# A nanobody against an archaeal Roadblock/LC7 domain-containing protein

Target sequence, possibly a single domain of the protein: MLERLFVDLVQHQGVIEATLFESDGFVLYTSSTNGRPPSLSTFEDCRKAMGTNDTMTLVMEEGYVLLRNTPLGILSVKCERAANLGSIRLTLDAISWT

Starting nanobody (VHH) sequence: QVQLVESGGGLVQAGGSLRLSCTASGRVSSSFIFAWFRQAPGKERDRVSAINLYFGSIWYHDSVKGRFTISRDNAKNTVYLQMNSLKPEDTAVYYCAAIDYRTVRGPNGYDYWGQGTQVTVSS

Here is the predicted structure of the unmutated complex.
Amino acid sequence: MLERLFVDLVQHQGVIEATLFESDGFVLYTSSTNGRPPSLSTFEDCRKAMGTNDTMTLVMEEGYVLLRNTPLGILSVKCERAANLGSIRLTLDAISWT
Amino acid sequence: QVQLVESGGGLVQAGGSLRLSCTASGRVSSSFIFAWFRQAPGKERDRVSAINLYFGSIWYHDSVKGRFTISRDNAKNTVYLQMNSLKPEDTAVYYCAAIDYRTVRGPNGYDYWGQGTQVTVSS
């Protein structure tokens, strides 16, 4: 179940939201509680930033966005500026996609 | 087992509108993703629109964005595709497809498919 894959991640201190996009931008999962899934332009920006890499970190004025290429698509994790990225990366690495 | 039945296809003039319906029966779940695909002669089957019933997310292919609207009536287990401002290049067989989002394996890896309904847009 997709929600179970992300429980530890979305509960991690400093994680604002997590979104899983399919290869064409369709949102499969989001932790957002406001009912507004991220836009297609957000997906295009994520995909462009990643290029051919499987992992990327975007540094923004308001914090960080961690990106991962996964078997189901691109996982985007929005983090606070004060977030412990090392700990969040370990949590991401622990996800079993099988 | 889930069975999908499409309806609402037909012949329409360019600029016209059609509304496709996809009614699901069997073990339908609130965790299903429904999608509309289309296949024109000699072309690959492409996803046109999708709706994730569990998260409420909606997706449109760029070629139909602003013209097509996907919607649902959960009480009837029915998903709709309202097609406006139709163009001759929209001519295709339209398929309804479904999958439980927990078993999704890519944009084209759907488990359940309807028989298809022909949409023909004349110039």
């Amino acid at each position: 179940m997709l929600e179970r894959l992300f429980v530890d991640l979305v509960q991690h201190q400093g994680v604002i939201e997590a979104t899983l996009f399919e290869s064409d931008g369709f949102v499969l999962y989001t932790s957002s509680t406001n009912g507004r899934p991220p836009s297609l332009s957000t997906f295009e920006d994520c995909r462009k930033a990643m290029g051919t890499n499987d992992t990327m970190t975007l540094v923004m004025e308001e914090g960080y966005v961690l990106l991962r290429n996964t078997p189901l698509g691109i996982l985007s994790v929005k983090c606070e500026r004060a977030a412990n990225l090392g700990s969040i990366r370990l949590t991401l690495d622990a996800i079993s996609w099988t | 087992q889930v069975q999908l039945v499409e309806s609402g296809g037909g012949l329409v003039q360019a600029g016209g509108s059609l509304r496709l319906s996809c009614t699901a029966s069997g073990r339908v779940s609130s965790s299903f993703i429904f999608a509309w695909f289309r296949q024109a002669p000699g072309k690959e089957r492409d996803r046109v629109s999708a709706i994730n019933l569990y998260f409420g997310s909606i997706w449109y292919h760029d070629s139909v964005k602003g013209r097509f609207t996907i919607s649902r009536d959960n009480a009837k287990n029915t998903v709709y595709l309202q097609m406006n401002s139709l163009k001759p290049e929209d001519t295709a067989v339209y398929y309804c497809a479904a999958i439980d989002y927990r078993t999704v394996r890519g944009p084209n890896g759907y488990d359940y498919w309807g028989q298809g309904t022909q949409v023909t847009v004349s110039s």

The site on this Roadblock/LC7 protein centres on a loop, Glu22 to Val27, that displays two acidic side chains and the ring of Phe26. A strand carrying Leu28, Tyr29 and Thr30 follows it. The N-terminal Met1, Leu2 and Glu3 and the loop residues Pro37, Pro71 and Leu72 also border the binder.

In the starting design, binder Ile33, Arg47, Ala50, Asn52 and Trp59 surround target Phe26, while CDR3 reaches Leu28 and the target's N-terminus. Residues are numbered sequentially along each chain, not by an antibody scheme. All structures here are model-generated, and all binding effects are predicted from them, not measured. Each candidate is built on the best design so far, called the reference, and compared with it.

## CDR2 beside target Phe26 and Glu3

The A50W candidate is evaluated, and the predicted verdict is detrimental. In the reference, the methyl group of binder Ala50 rests against target Phe26. With tryptophan there, the model finds no reliable way to seat the binder. The indole probably needs space that the target's ring already fills.

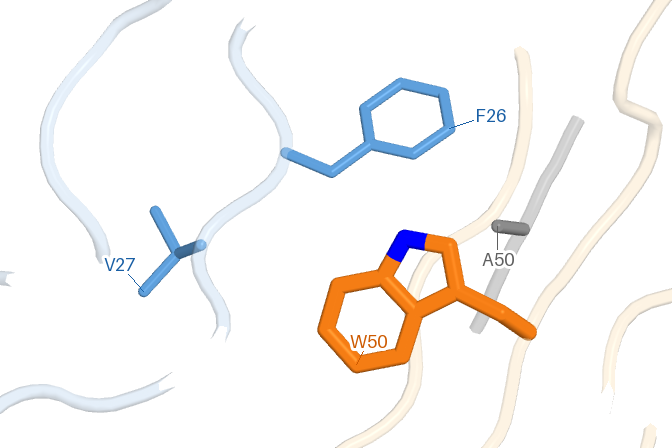
The A50W swap beside target Phe26 and Val27, with the old side chain gray, the new one orange and target residues blue. Dashes in these pictures mark polar contacts in a single prediction; only those that persist from model to model count as bonds in the text.

According to the prediction, Y54E makes the binder worse at holding the target. Binder Tyr54 hydrogen-bonds to target Glu3, whereas the candidate's placement is too uncertain to assign contacts. Glutamate would bring one negative charge toward another, so repulsion is a reasonable explanation.

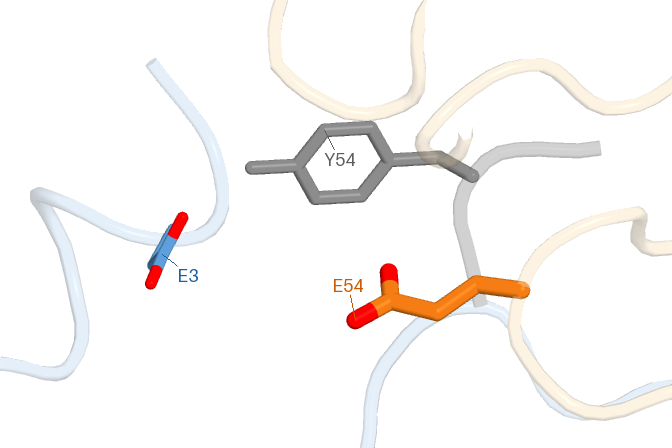
The Y54E swap with target Glu3.

The model estimates that I58N diminishes binding. Binder Ile58 only grazes target Phe26, and the candidate has no dependable bound structure, so contacts explain little. Isoleucine may help support the stretch of CDR2 that presents its neighbours, Ser57 and Trp59.

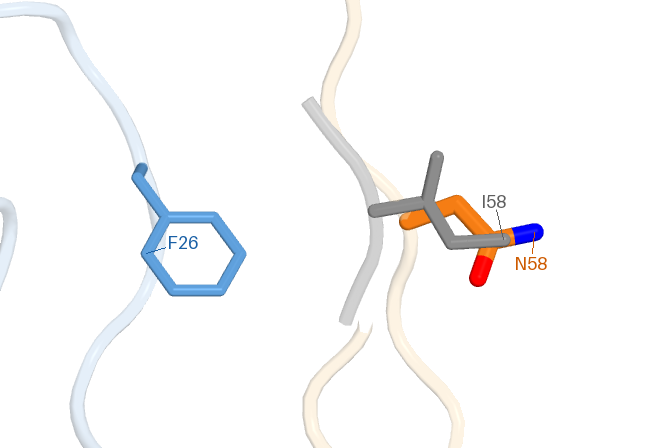
The I58N swap with target Phe26.

## Along the target loop from Glu22 to Val27

P107Q is likely an improvement in predicted binding. Pro107, in the binder's CDR3, has only marginal contact with target Glu22, Ser23 and Asp24. Gln107 hydrogen-bonds to Ser23 and Asp24, and its backbone bonds to Glu22. Proline has no hydrogen-bond donor, while glutamine offers both a backbone NH and a side-chain amide, which plausibly suit this oxygen-rich loop. The candidate becomes the reference.

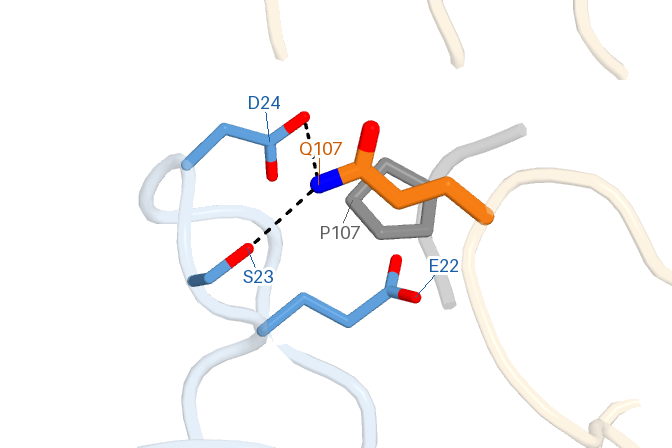
The P107Q swap with target Glu22, Ser23 and Asp24.

The S57A candidate's computed affinity probably sinks below that of the reference. Binder Ser57 lies against target Val27 and Pro37 and hydrogen-bonds to the Val27 backbone. Alanine keeps the packing but lacks the hydroxyl, and in this background the missing bond appears to carry a cost.

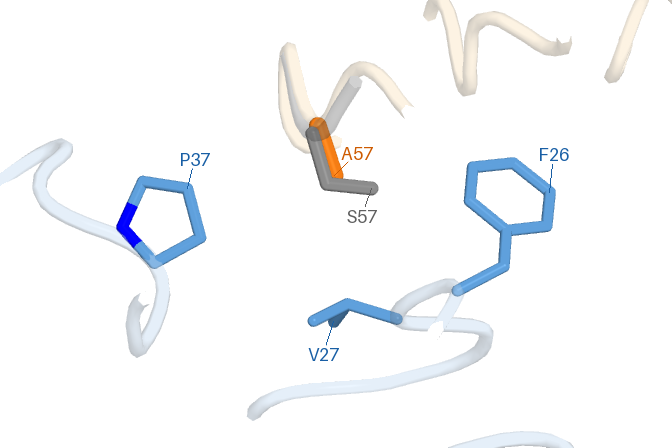
The S57A swap with target Phe26, Val27 and Pro37.

For G106R, the computed verdict is beneficial. Binder residue 106 scarcely meets target Glu22 and Leu72 as either glycine or arginine, so the effect seems indirect. Its neighbour Gln107 gains hydrogen bonds to the backbones of target Ser23 and Pro71 and settles against Leu72, perhaps because replacing a flexible glycine reshapes CDR3. Meanwhile, binder Asn52 loses its bond to the target Val27 backbone, and binder Tyr54 loses its bond to Glu3. The swap joins P107Q in the reference.

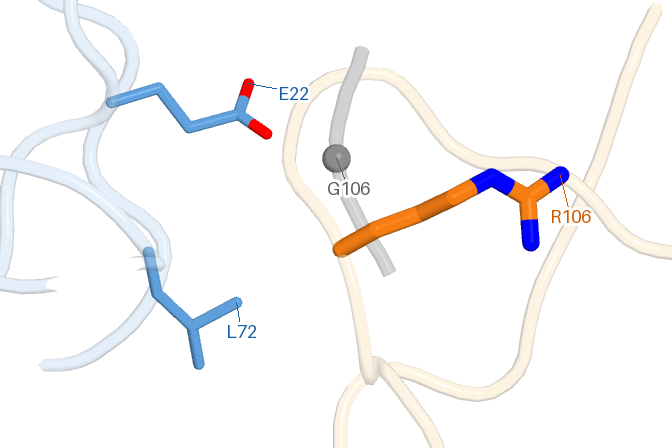
The G106R swap with target Glu22 and Leu72.

## The Leu28 strand and its surroundings

Together, S57G and Y101N are predicted to make the binder far worse at holding the target. Binder Gly57 gives up the bond to target Val27 and merely brushes Phe26 and Pro37. In CDR3, Asn101 trades tyrosine's packing against target Leu2 for a hydrogen bond to the Leu28 backbone, while binder Asn52 loses its own bond to that backbone. Both swaps remove packing surface, and their shares of the loss cannot be separated.

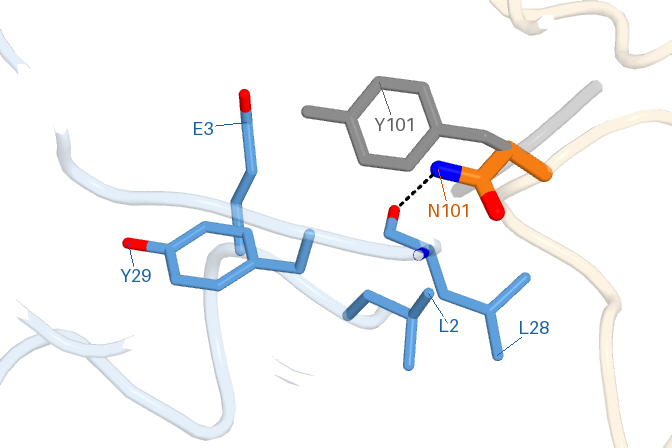
The Y101N swap with target Leu2, Glu3, Leu28 and Tyr29.

By the model's estimate, I33F greatly diminishes binding. Ile33, in the binder's CDR1, touches target Phe26, and its replacement leaves no convincing complex. Two aromatic rings can pair well, but here the larger side chain probably crowds its would-be partner.

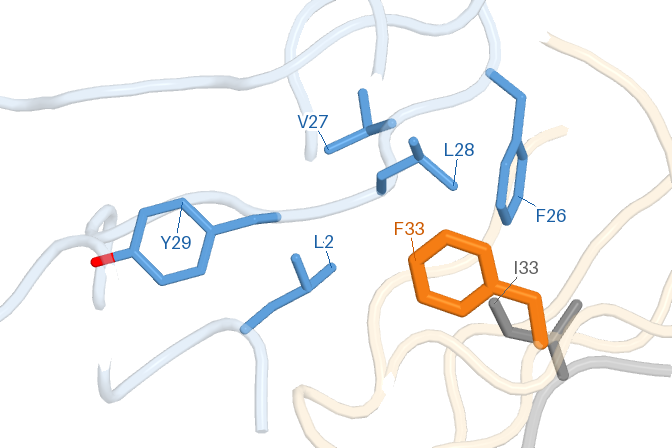
The I33F swap with target Leu2, Phe26, Val27, Leu28 and Tyr29.

Y101V with Q107H is likely a major setback for modelled binding. Binder Val101 hardly reaches target Leu2, where tyrosine packs, or Leu28. His107 keeps no stable contact, forfeiting glutamine's bonds to target Ser23 and Pro71 and its packing against Glu22 and Leu72. The backbones of binder Arg102 and Asn108 also lose their bonds to target Leu2 and Glu22, respectively. Renewed contact between binder Tyr54 and target Glu3 does not compensate, and neither swap can be blamed alone.

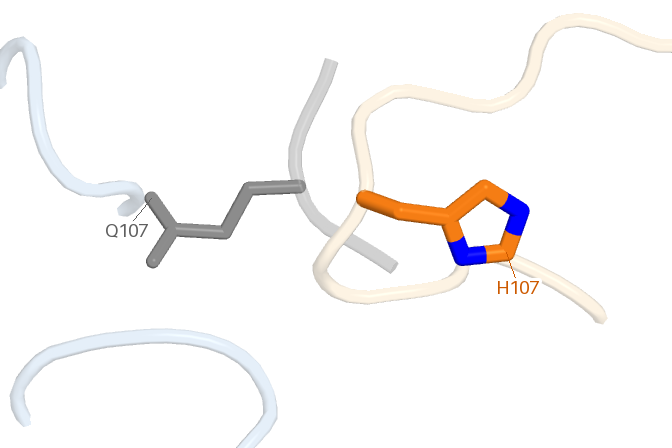
The Q107H swap, with the old binder laid onto the new pose and no target residue near enough to draw.

With F55S, predicted affinity probably falls far below that of the reference. Phe55, in the binder's CDR2, lies across target Leu28, Tyr29 and Thr30. The candidate cannot be placed reliably, presumably because a small polar serine cannot cover the strand as the broad ring does.

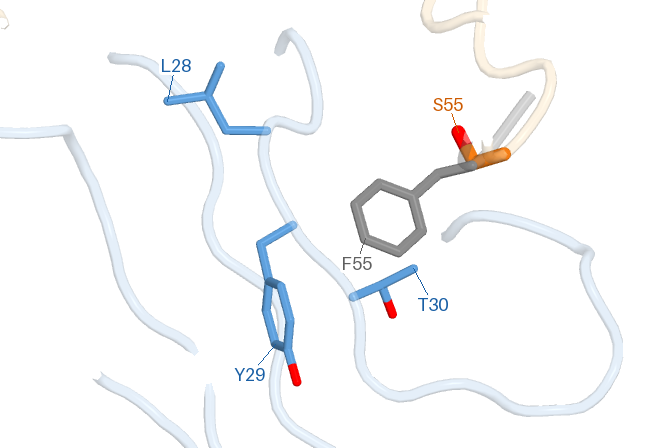
The F55S candidate laid onto the earlier design's pose, with target Leu28, Tyr29 and Thr30.

S57L and V104I are evaluated together, and the predicted verdict is strongly detrimental. Binder Leu57 still meets target Val27 and Pro37 but cannot make serine's hydrogen bond. In CDR3, Ile104 only skims target Leu28 and Leu72, whereas the smaller valine sits against Leu28. Binder Tyr54 regains target Glu3, but binder Arg102 and Gln107 lose their bonds to the Leu2 and Pro71 backbones. Added bulk at either position may shift the fit.

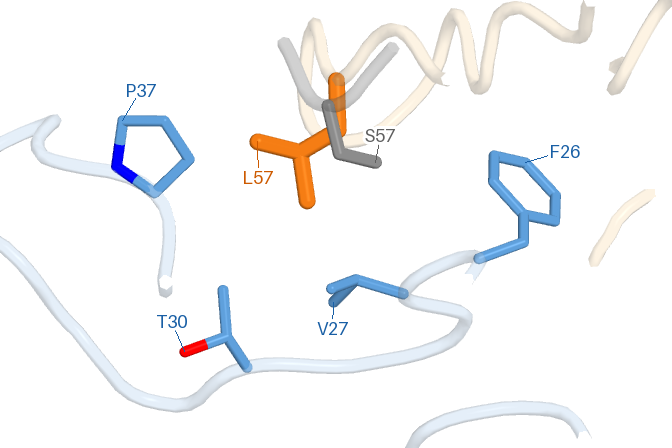
The S57L swap with target Phe26, Val27, Thr30 and Pro37.

## The pocket for Phe26 and the CDR3 flank

The prediction for A50F is a binder far worse at holding the target. The close fit of binder Ala50 against target Phe26 gives way to an uncertain arrangement. As with tryptophan, the likely difficulty is a binder ring occupying the place of the target's ring.

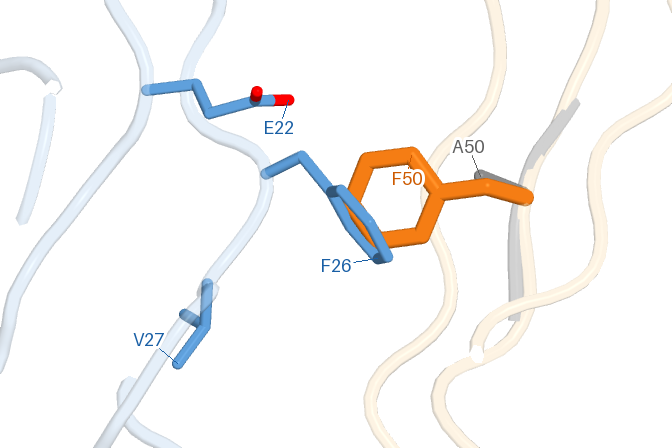
The A50F candidate laid onto the earlier design's pose, with target Glu22, Phe26 and Val27.

The model estimates that R105I sharply diminishes binding. Binder Arg105 makes only glancing contact with target Leu72, while isoleucine nestles against Met1 and Leu2. Elsewhere, binder Arg102 loses its backbone bond with target Leu2, Gln107 stops packing against target Glu22, and Asn52 moves its bond from the target's Leu28 backbone to that of Val27. The new hydrophobic contact may draw CDR3 out of a better arrangement.

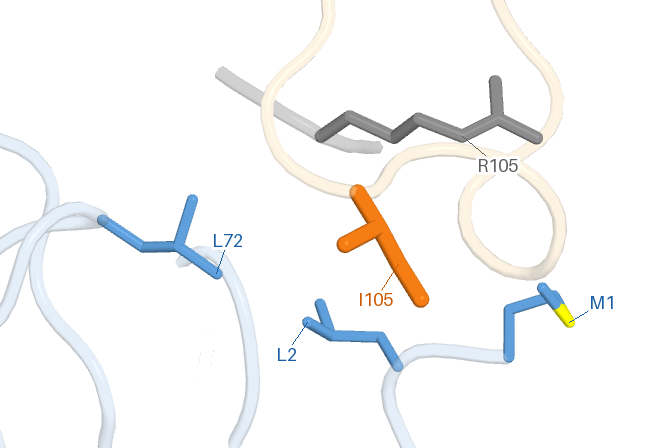
The R105I swap with target Met1, Leu2 and Leu72.

I33K is likely a severe setback for predicted binding. The swap replaces the branched hydrocarbon that binder Ile33 presents to target Phe26, and no trustworthy bound structure emerges. Burying lysine's charge beside the ring would probably mean stripping away water with little in return.

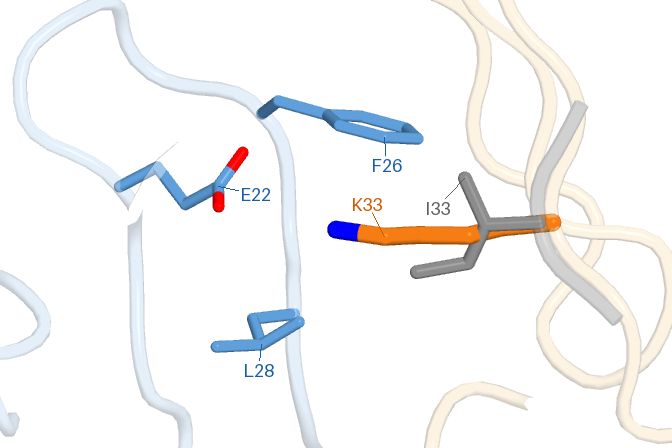
The I33K swap with target Glu22, Phe26 and Leu28.

With S57A and Y101F together, computed affinity probably rises above that of the reference. Binder Ala57 again keeps its packing against target Val27 and Pro37 without the hydrogen bond. Binder Phe101 rests against target Glu3, whereas tyrosine rests against Leu2. Since S57A alone is unfavorable in an earlier reference, Y101F is a tempting explanation. That comparison predates G106R, however, and Y101F is not tested alone, so the gain belongs to the pair. Both swaps enter the reference.

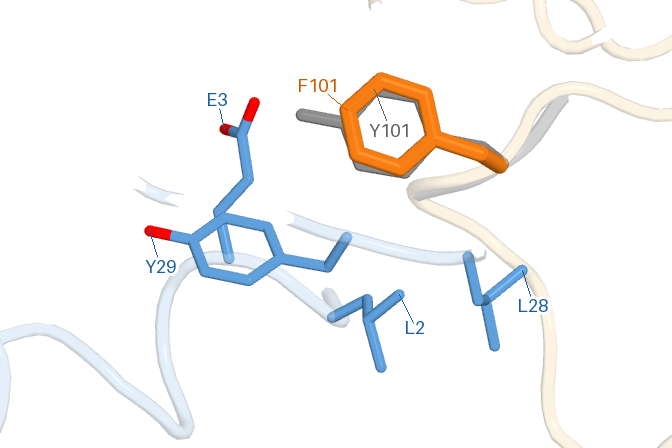
The Y101F swap with target Leu2, Glu3, Leu28 and Tyr29.

For A50V, the computed verdict is strongly detrimental. Valine is only modestly larger than the binder alanine that touches target Phe26, yet the model cannot settle on a complex. Taken with tryptophan and phenylalanine, this suggests very little spare room at position 50.

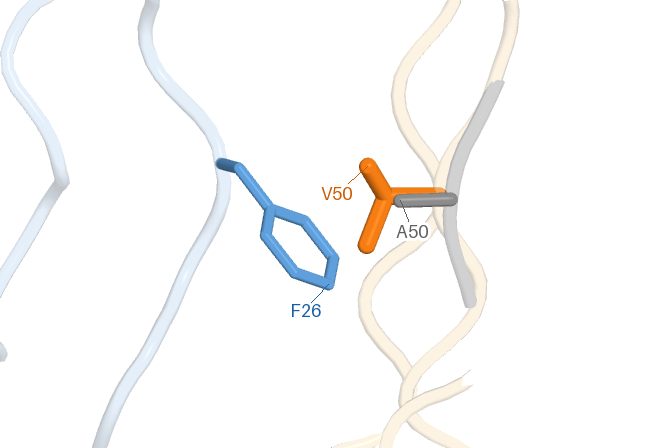
The A50V candidate laid onto the earlier design's pose, with target Phe26.

According to the prediction, Q107Y leaves the binder much less able to hold the target. Binder Gln107 fits against target Glu22 and Leu72 and bonds to the Ser23 side chain and the Ser23 and Pro71 backbones. The tyrosine candidate has no well-defined binding mode. A bulky, rigid ring probably cannot reproduce the bonding geometry of an amide on a flexible chain.

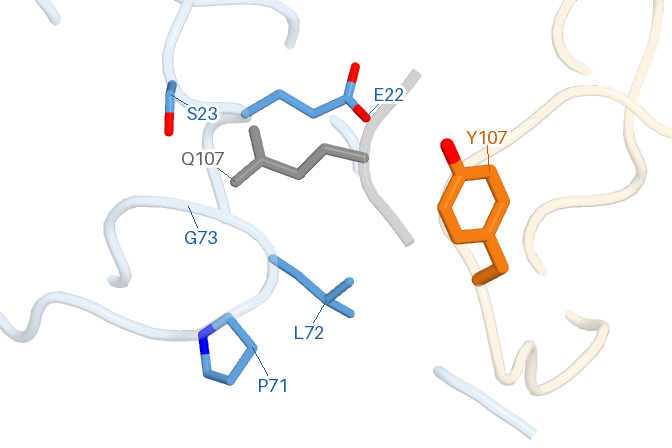
The Q107Y candidate laid onto the earlier design's pose, with target Glu22, Ser23, Pro71, Leu72 and Gly73.

## The whole interface

The best design carries S57A, Y101F, G106R and P107Q. Its interface is modelled with confidence, and its predicted binding is far better than that of the starting nanobody.

Final sequence: QVQLVESGGGLVQAGGSLRLSCTASGRVSSSFIFAWFRQAPGKERDRVSAINLYFGAIWYHDSVKGRFTISRDNAKNTVYLQMNSLKPEDTAVYYCAAIDFRTVRRQNGYDYWGQGTQVTVSS

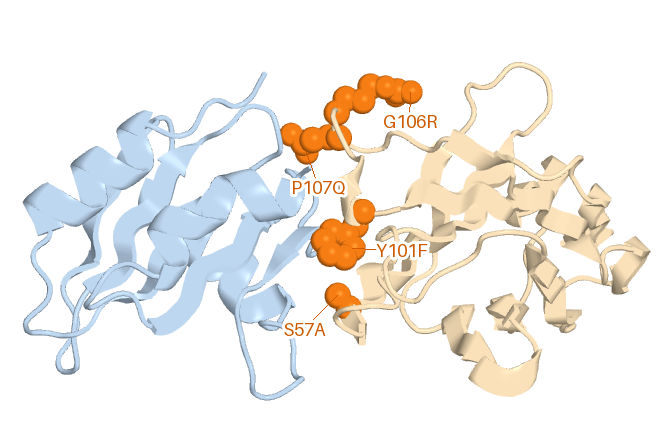
The final complex, with the target pale blue, the binder pale orange and the side chains that differ from the start as orange spheres.

The predictions favor a binder that encloses target Phe26 without crowding it: alanine at 50 and a nonpolar isoleucine at 33, with Ile58 retained nearby. Binder Arg47, Asn52 and Trp59, none of them varied, complete the enclosure. Arg47 also forms salt bridges with target Glu22 and Asp24, and the other two bond to the target backbone.

Around this centre, the predictions favor a broad hydrophobic ring at binder position 55 to cover the strand, and glutamine at 107 to bond with target Ser23 and Pro71. Arginine is preferred to glycine at 106, apparently for its effect on the loop. Evidence from paired swaps, which is less direct, supports an aromatic ring at 101, valine at 104 and a small side chain at 57, where alanine is favored only in the design that also has Phe101.

The changes to avoid, by these predictions, are extra bulk at binder positions 33 and 50, positive charge at 33, an acid at 54 facing target Glu3, a small polar residue at 55, isoleucine at 105 and an aromatic ring at 107. A new contact is expected to help only when the rest of the interface does not pay too much for it.